Reading mutations in a nanobody designed against a Kre9/Knh1-like domain

The target is a yeast cell wall synthesis Kre9/Knh1-like N-terminal domain-containing protein from Agaricales: MFNKIALVAAVLSPLVHALTLNTPASAVATEPLLVTWSTTPGDQPFSLELANSGSGEQIALANNVNPADESITVTLPNVSGGGFTLEAVNFGDNADVFATSAPFSISAPPS

The starting binder is a 126-residue nanobody: QVQLQESGGGLVAAGGSLRLSCAASGNISNIYLTGWYRQAPGKERELVASINWEGYTNYADSVKGRFTISRDNAKNTVYLAMASLKPEDTAVYYCAADLGERLDGDLYRILRKLYWGQGTQVTVSS

The target site includes a strand running from Gly56 to Leu61, the neighboring loop residues Asn63 and Asn64, and a loop from Asn90 to Asn94. Numbering is sequential along each chain, with no antibody scheme applied. All structures and outcomes here are computed rather than measured, so real binding may differ. Each round mutates the incumbent, the best design so far. The first incumbent is the starting nanobody, which the model cannot place reliably on the target.

Round 1. Would Leu33Gly/Tyr108Lys, in CDR1 and CDR3, likely compromise the binder's hold on the target? Result: Yes, the predicted hold weakens. The mutations remove one hydrophobic side chain and trade an aromatic ring for a positive charge. Neither design has a trustworthy pose, so contacts cannot explain the drop, and the starting sequence stays.

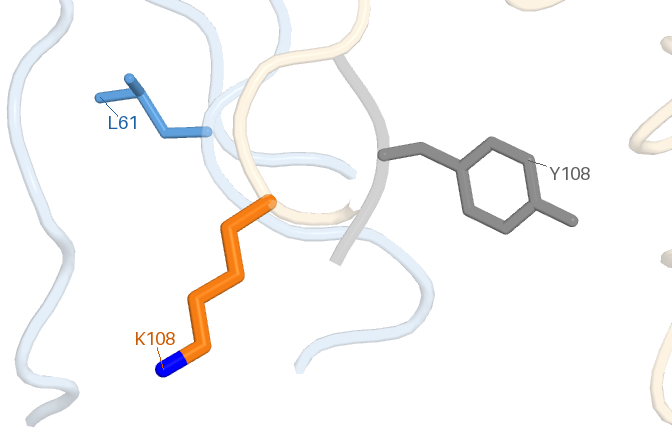
Tyr108Lys near target Leu61, with the old side chain in gray, the new one in orange and target residues in blue. Here and below, any dashes link polar atoms that lie close in one sampled model; only those that persist from model to model count as bonds in the text.

Round 2. Does the CDR2 variant Asn58Tyr retain, exceed or fall short of the incumbent's predicted binding? Result: It exceeds it and becomes the incumbent. A credible pose now emerges, with binder Tyr58 resting against target Gly92. Glycine leaves its backbone exposed, and a broad ring can plausibly cover that surface better than a small amide.

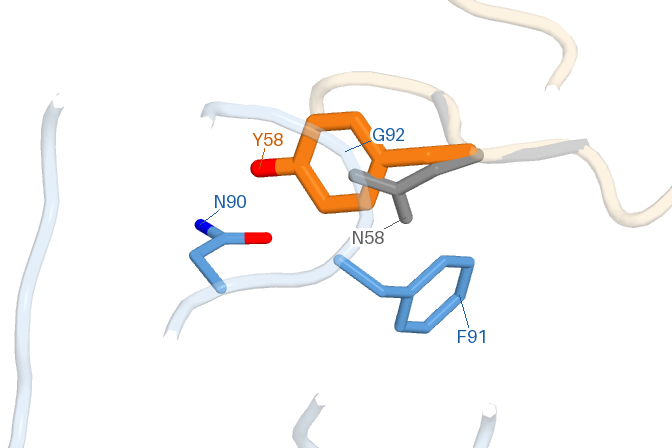
Asn58Tyr beside target Asn90, Phe91 and Gly92.

Round 3. How does Leu103Phe/Asp106Val, in CDR3, change binding? Result: It severely erodes predicted binding and is discarded. Binder Leu103 lies against target Ile59, and binder Asp106 grazes target Ala60. After the mutations, the pose becomes uncertain. The larger ring may fit poorly, or the loop may need its aspartate, but the pair cannot be separated.

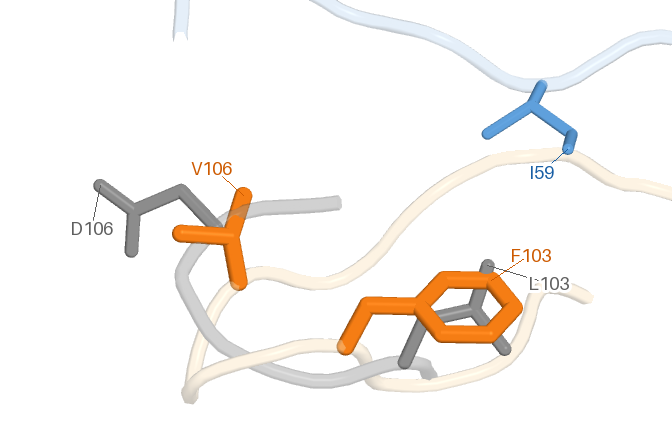
Leu103Phe/Asp106Val near target Ile59.

Round 4. Could you tell whether Leu107Val/Arg109Ile, also in CDR3, improves affinity? Result: No, predicted affinity drops steeply, and the incumbent stands. Binder Leu107 nestles against target Leu61 and Pro77, while binder Arg109 lies along target Ile59. The variant cannot be docked reliably. Both replacements are shorter and branch close to the backbone, so lost reach is a plausible cause at either position.

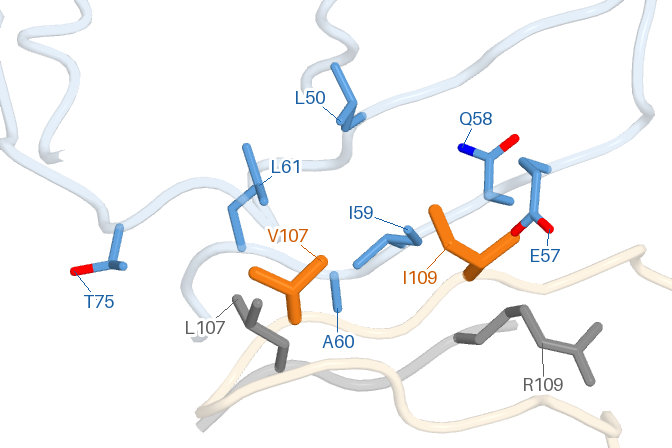
Leu107Val/Arg109Ile overlaid on the earlier pose, near target Glu57 through Leu61.

Round 5. Would Tyr56Val, in CDR2, be expected to loosen the binder's grip? Result: Yes, it likely does, and tyrosine stays. Binder Tyr56 touches target Asn64 and Phe91, whereas valine reaches only Phe91. Binder Arg112 gains a hydrogen bond to the backbone of target Asn94, apparently too little to compensate. Contact with Asn64 may matter here.

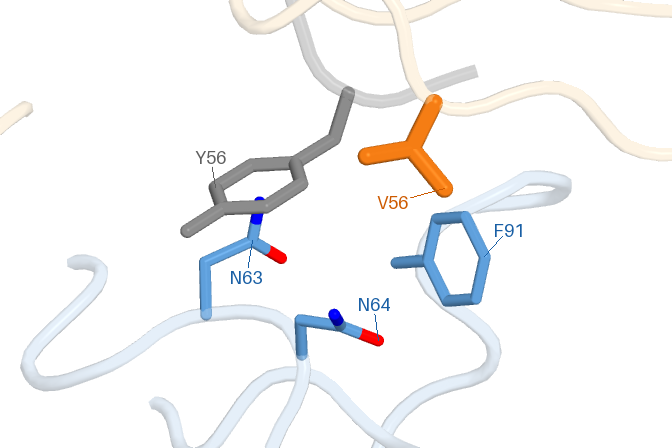
Tyr56Val beside target Asn63, Asn64 and Phe91.

Round 6. Does Arg112Pro, in CDR3, match, surpass or trail the incumbent in modelled binding? Result: It trails far behind and is dropped. Binder Arg112 leans on target Gln58 and hydrogen bonds to it, but with proline no dependable pose remains. Proline lacks arginine's hydrogen bond donors and constrains the backbone, and either difference could be responsible.

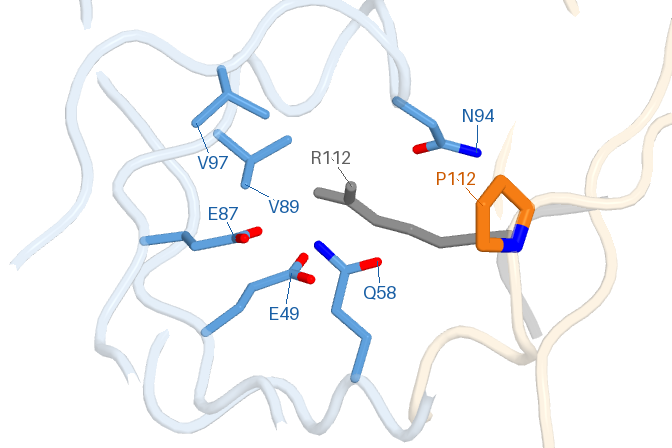
Arg112Pro with surrounding target residues, including Gln58, Glu87 and Asn94.

Round 7. What does Tyr56Asp/Asp98His, in CDR2 and CDR3, do to binding? Result: It boosts predicted binding, and both mutations carry forward. Binder Asp56 keeps tyrosine's contacts with target Asn64 and Phe91. At binder position 98, a hydrogen bond to target Asn94 gives way to histidine lying against that residue. These contacts do not clearly explain the gain, and this round alone credits neither mutation.

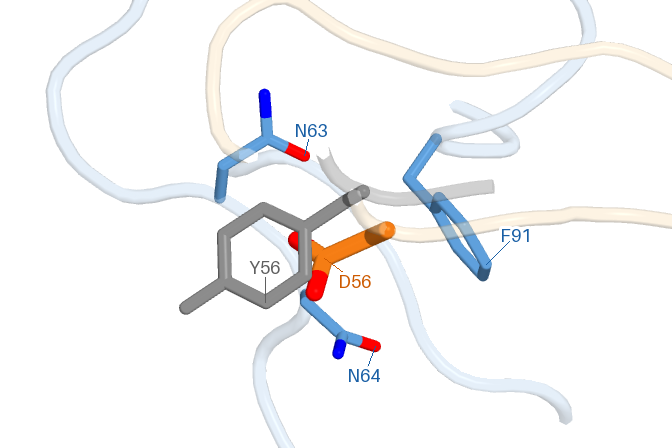
Tyr56Asp beside target Asn63, Asn64 and Phe91.

Round 8. Does Glu54Ala, in CDR2, raise affinity? Result: Yes, predicted affinity improves, making this the incumbent. Both glutamate and alanine only brush target Asn63. Elsewhere, binder Asp56 gains a hydrogen bond to Asn63, while binder Ile110 loses contact with target Ala60. Removing a nearby negative charge may let Asp56 settle into a better position.

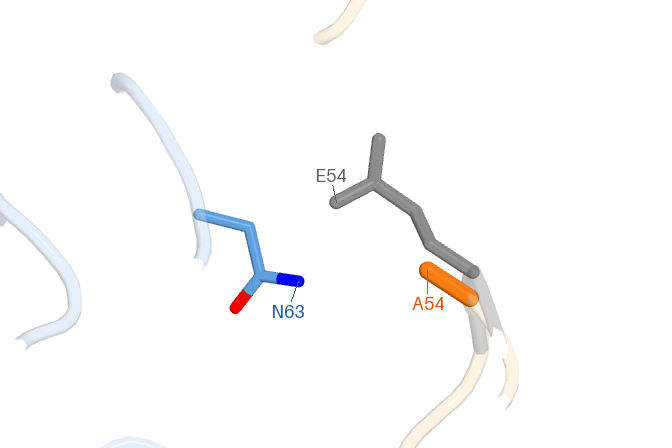
Glu54Ala near target Asn63.

Round 9. Would the reversion Asp56Tyr likely compromise the hold? Result: Yes, the modelled hold slackens, so aspartate stays. Binder Asp56 hydrogen bonds to target Asn63 and Asn64. Tyrosine touches both, along with target Phe91, but forms neither bond. This suggests that well-placed polar bonds count for more here than added surface.

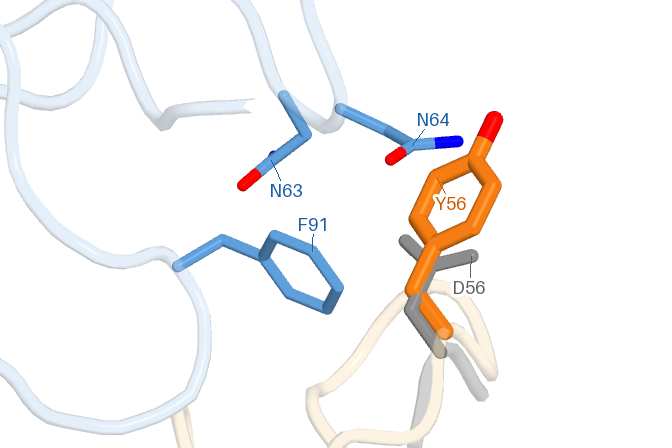
Asp56Tyr against target Asn63, Asn64 and Phe91.

Round 10. Does Asn52Tyr/Tyr108Gly, in CDR2 and CDR3, retain, exceed or fall short of the incumbent's predicted binding? Result: It falls far short and is discarded. Binder Asn52 hydrogen bonds to target Asn63, and binder Tyr108 pairs backbone to backbone with target Ala60. The variant has no convincing placement. A ring might crowd the first contact, or flexible glycine might unsettle the second.

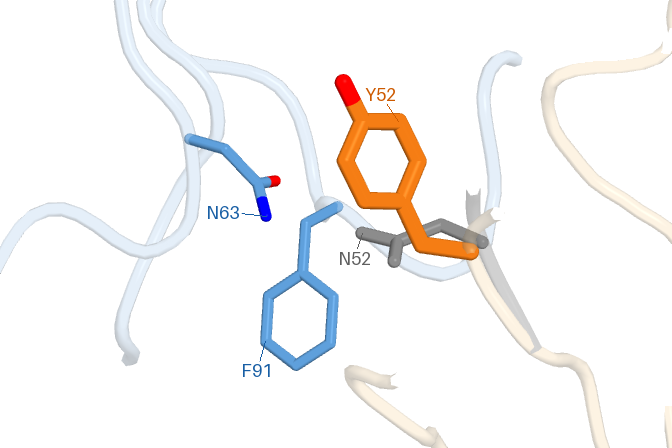
Asn52Tyr overlaid on the earlier pose, near target Asn63 and Phe91.

Round 11. How does the reversion Tyr58Asn change binding? Result: It sharply erodes predicted binding, so tyrosine stays. Binder Tyr58 covers target Asn90 and Gly92, whereas asparagine touches Phe91 instead. Binder Leu47 loses contact with target Asp93, and the hydrogen bonds from binder Ser50 to target Gly92 and from binder Asn52 to target Asn63 disappear. As in round 2, the ring seems to seat this whole face.

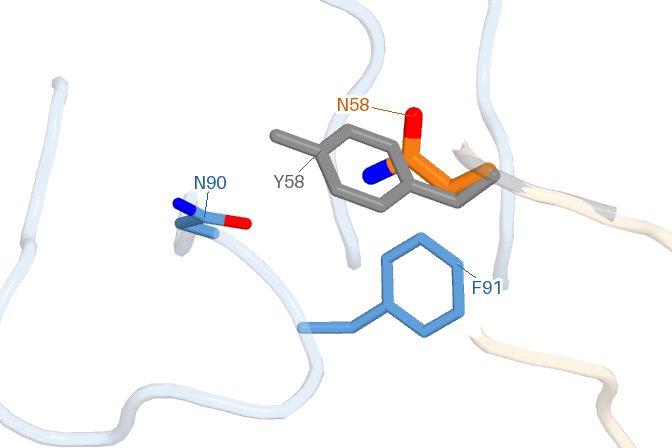
Tyr58Asn near target Asn90 and Phe91.

Round 12. Could you say whether Asp56Asn improves affinity? Result: No, computed affinity falls steeply, and the mutation is rejected. Despite its similar shape, asparagine loses the hydrogen bonds to target Asn63 and Asn64, keeping only contact with Phe91. Binder Asn52 also loses its bond to Asn63, though binder Ile110 regains target Ala60. The target's amides may prefer a charged partner with two accepting oxygens.

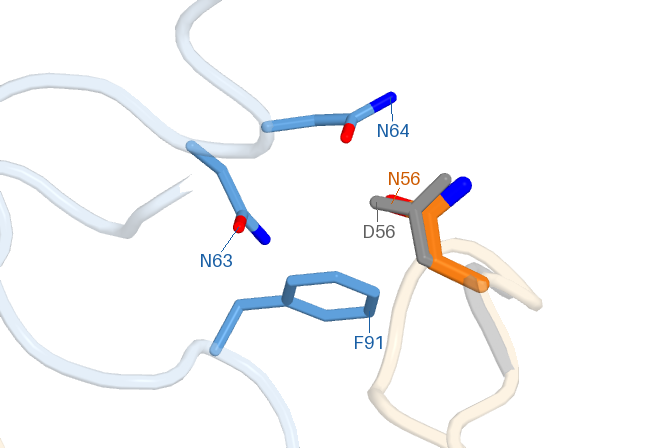
Asp56Asn beside target Asn63, Asn64 and Phe91.

Round 13. Would Leu103Pro be expected to weaken the hold? Result: Yes, the predicted hold weakens greatly, and leucine stays. Binder Leu103 meets target Ile59, but proline makes no consistent contact, and binder Leu107 leaves target Leu61. Binder Trp53, Arg109 and Ile110 pick up target Asn63, Ile59 and Ala60, respectively, without offsetting the loss. Proline probably reshapes CDR3 as well as removing a hydrophobic contact.

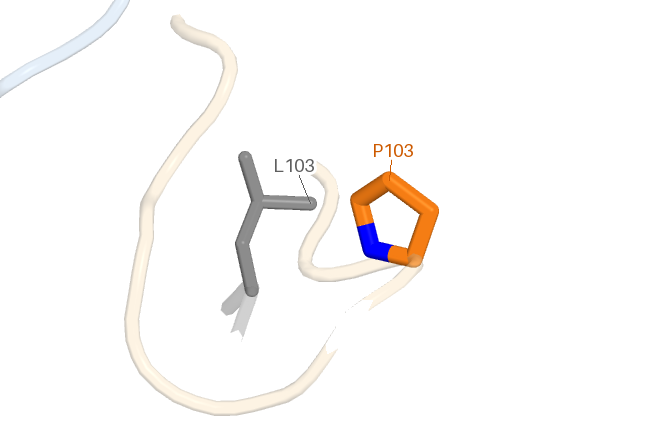
Leu103Pro, with no target residue close enough to be drawn.

Round 14. Does Tyr108Lys alone match, surpass or trail the incumbent in modelled binding? Result: It trails by a wide margin and is dropped. The model can no longer place the binder with confidence. Binder Tyr108 bonds to target Ala60 through its backbone, which lysine could also do, so that contact does not explain the loss. The ring may support the loop's shape, an idea consistent with rounds 1 and 10.

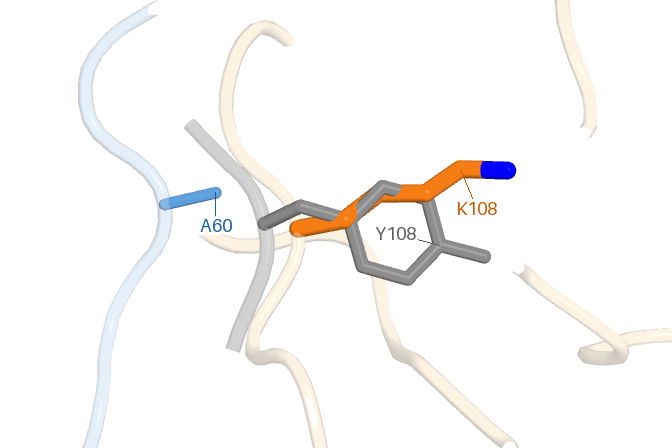
Tyr108Lys near target Ala60.

Round 15. What does Leu33Thr, in CDR1, do to binding? Result: It cuts predicted binding heavily, so leucine stays. Binder Leu33 presses against target Gly92, which threonine scarcely reaches. Binder Leu47 gains contact with Gly92, and binder Tyr58 shifts from target Asn90 to Phe91. The shorter, more polar side chain seems to let the target loop slip out of position.

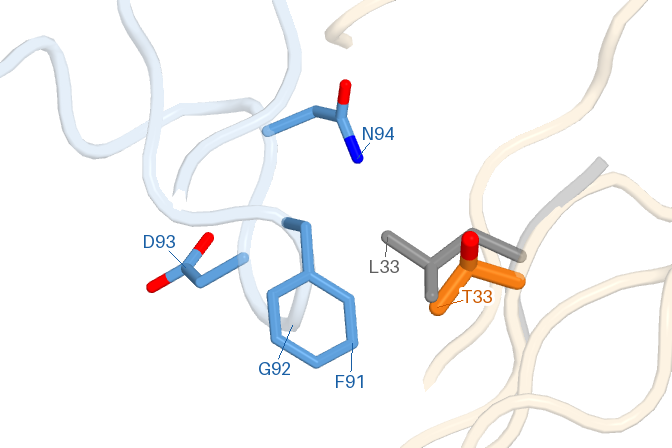
Leu33Thr beside target Phe91, Gly92, Asp93 and Asn94.

Round 16. Does Tyr32Phe, in CDR1, raise affinity? Result: No, predicted affinity drops sharply, and tyrosine stays. Binder Tyr32 touches target Ala60, while phenylalanine finds no lasting contact. Binder Tyr58 loses target Asn90, although binder Arg112 gains a salt bridge with target Glu87. Only a hydroxyl is removed, so it evidently matters, but the contacts reveal no hydrogen bond that would explain why.

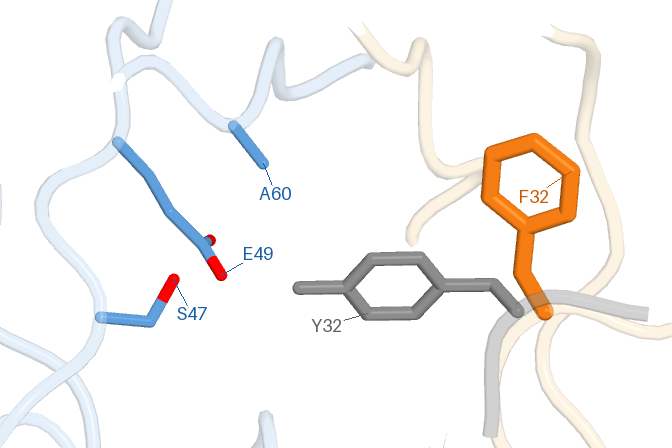
Tyr32Phe near target Ser47, Glu49 and Ala60.

Round 17. Would Ser50Asp, in CDR2, likely compromise the hold? Result: Yes, severely in the prediction, and serine stays. Binder Ser50 sits against target Gly92 and hydrogen bonds to its backbone. With aspartate, the pose becomes unreliable. A larger, negative side chain may be hard to accommodate here, especially near target Asp93.

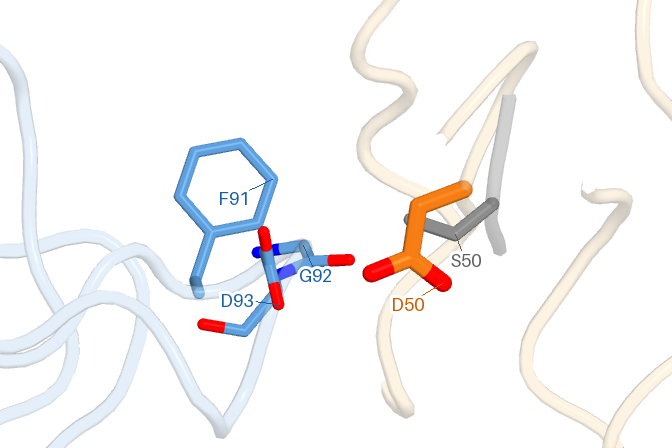
Ser50Asp overlaid on the earlier pose, near target Phe91, Gly92 and Asp93.

The best design is the incumbent from round 8, carrying Glu54Ala/Tyr56Asp/Asn58Tyr/Asp98His. It has a confidently modelled interface and far better predicted binding than the start.

Its sequence is: QVQLQESGGGLVAAGGSLRLSCAASGNISNIYLTGWYRQAPGKERELVASINWAGDTYYADSVKGRFTISRDNAKNTVYLAMASLKPEDTAVYYCAAHLGERLDGDLYRILRKLYWGQGTQVTVSS

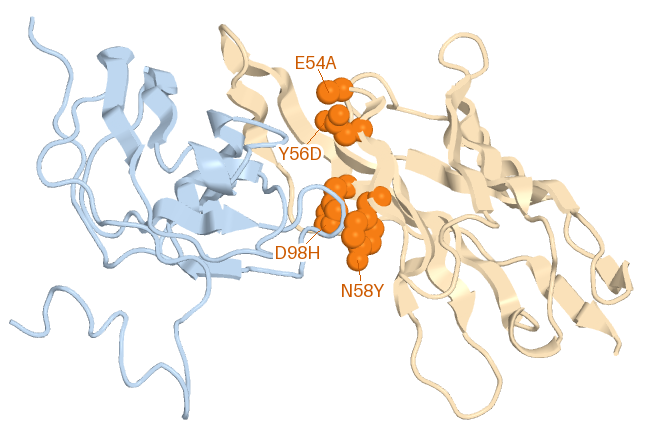
The final complex, with the target in pale blue, the binder in pale orange and the side chains that differ from the start as orange spheres.

What does this target want? At its Asn90 to Asn94 loop, the predictions favor close coverage of Gly92 by an aromatic ring at binder position 58, leucine at 33 and a small hydrogen bonding serine at 50. Binder Leu47, in the framework, and His98 add contacts with target Asp93 and Asn94, though neither is tested alone. At target Asn63 and Asn64, the predictions favor aspartate at binder position 56, supported by Asn52, with alanine rather than glutamate at 54.

Along the target strand, the favored design pairs the backbones of binder Tyr108 and Ile110 with target Ala60 and Gln58. Binder Leu103 and Leu107 cover the hydrophobic target residues Ile59, Leu61 and Pro77. Binder Arg109 forms a salt bridge with target Glu57, Arg112 lies against target Gln58, and Tyr32 meets target Ala60.

The predictions argue against proline at binder positions 103 and 112, lysine at 108, aspartate at 50, and shorter side chains at 33 and 58. They also disfavor two seemingly conservative mutations, Asp56Asn and Tyr32Phe, so a similar shape is no guarantee of a similar modelled fit.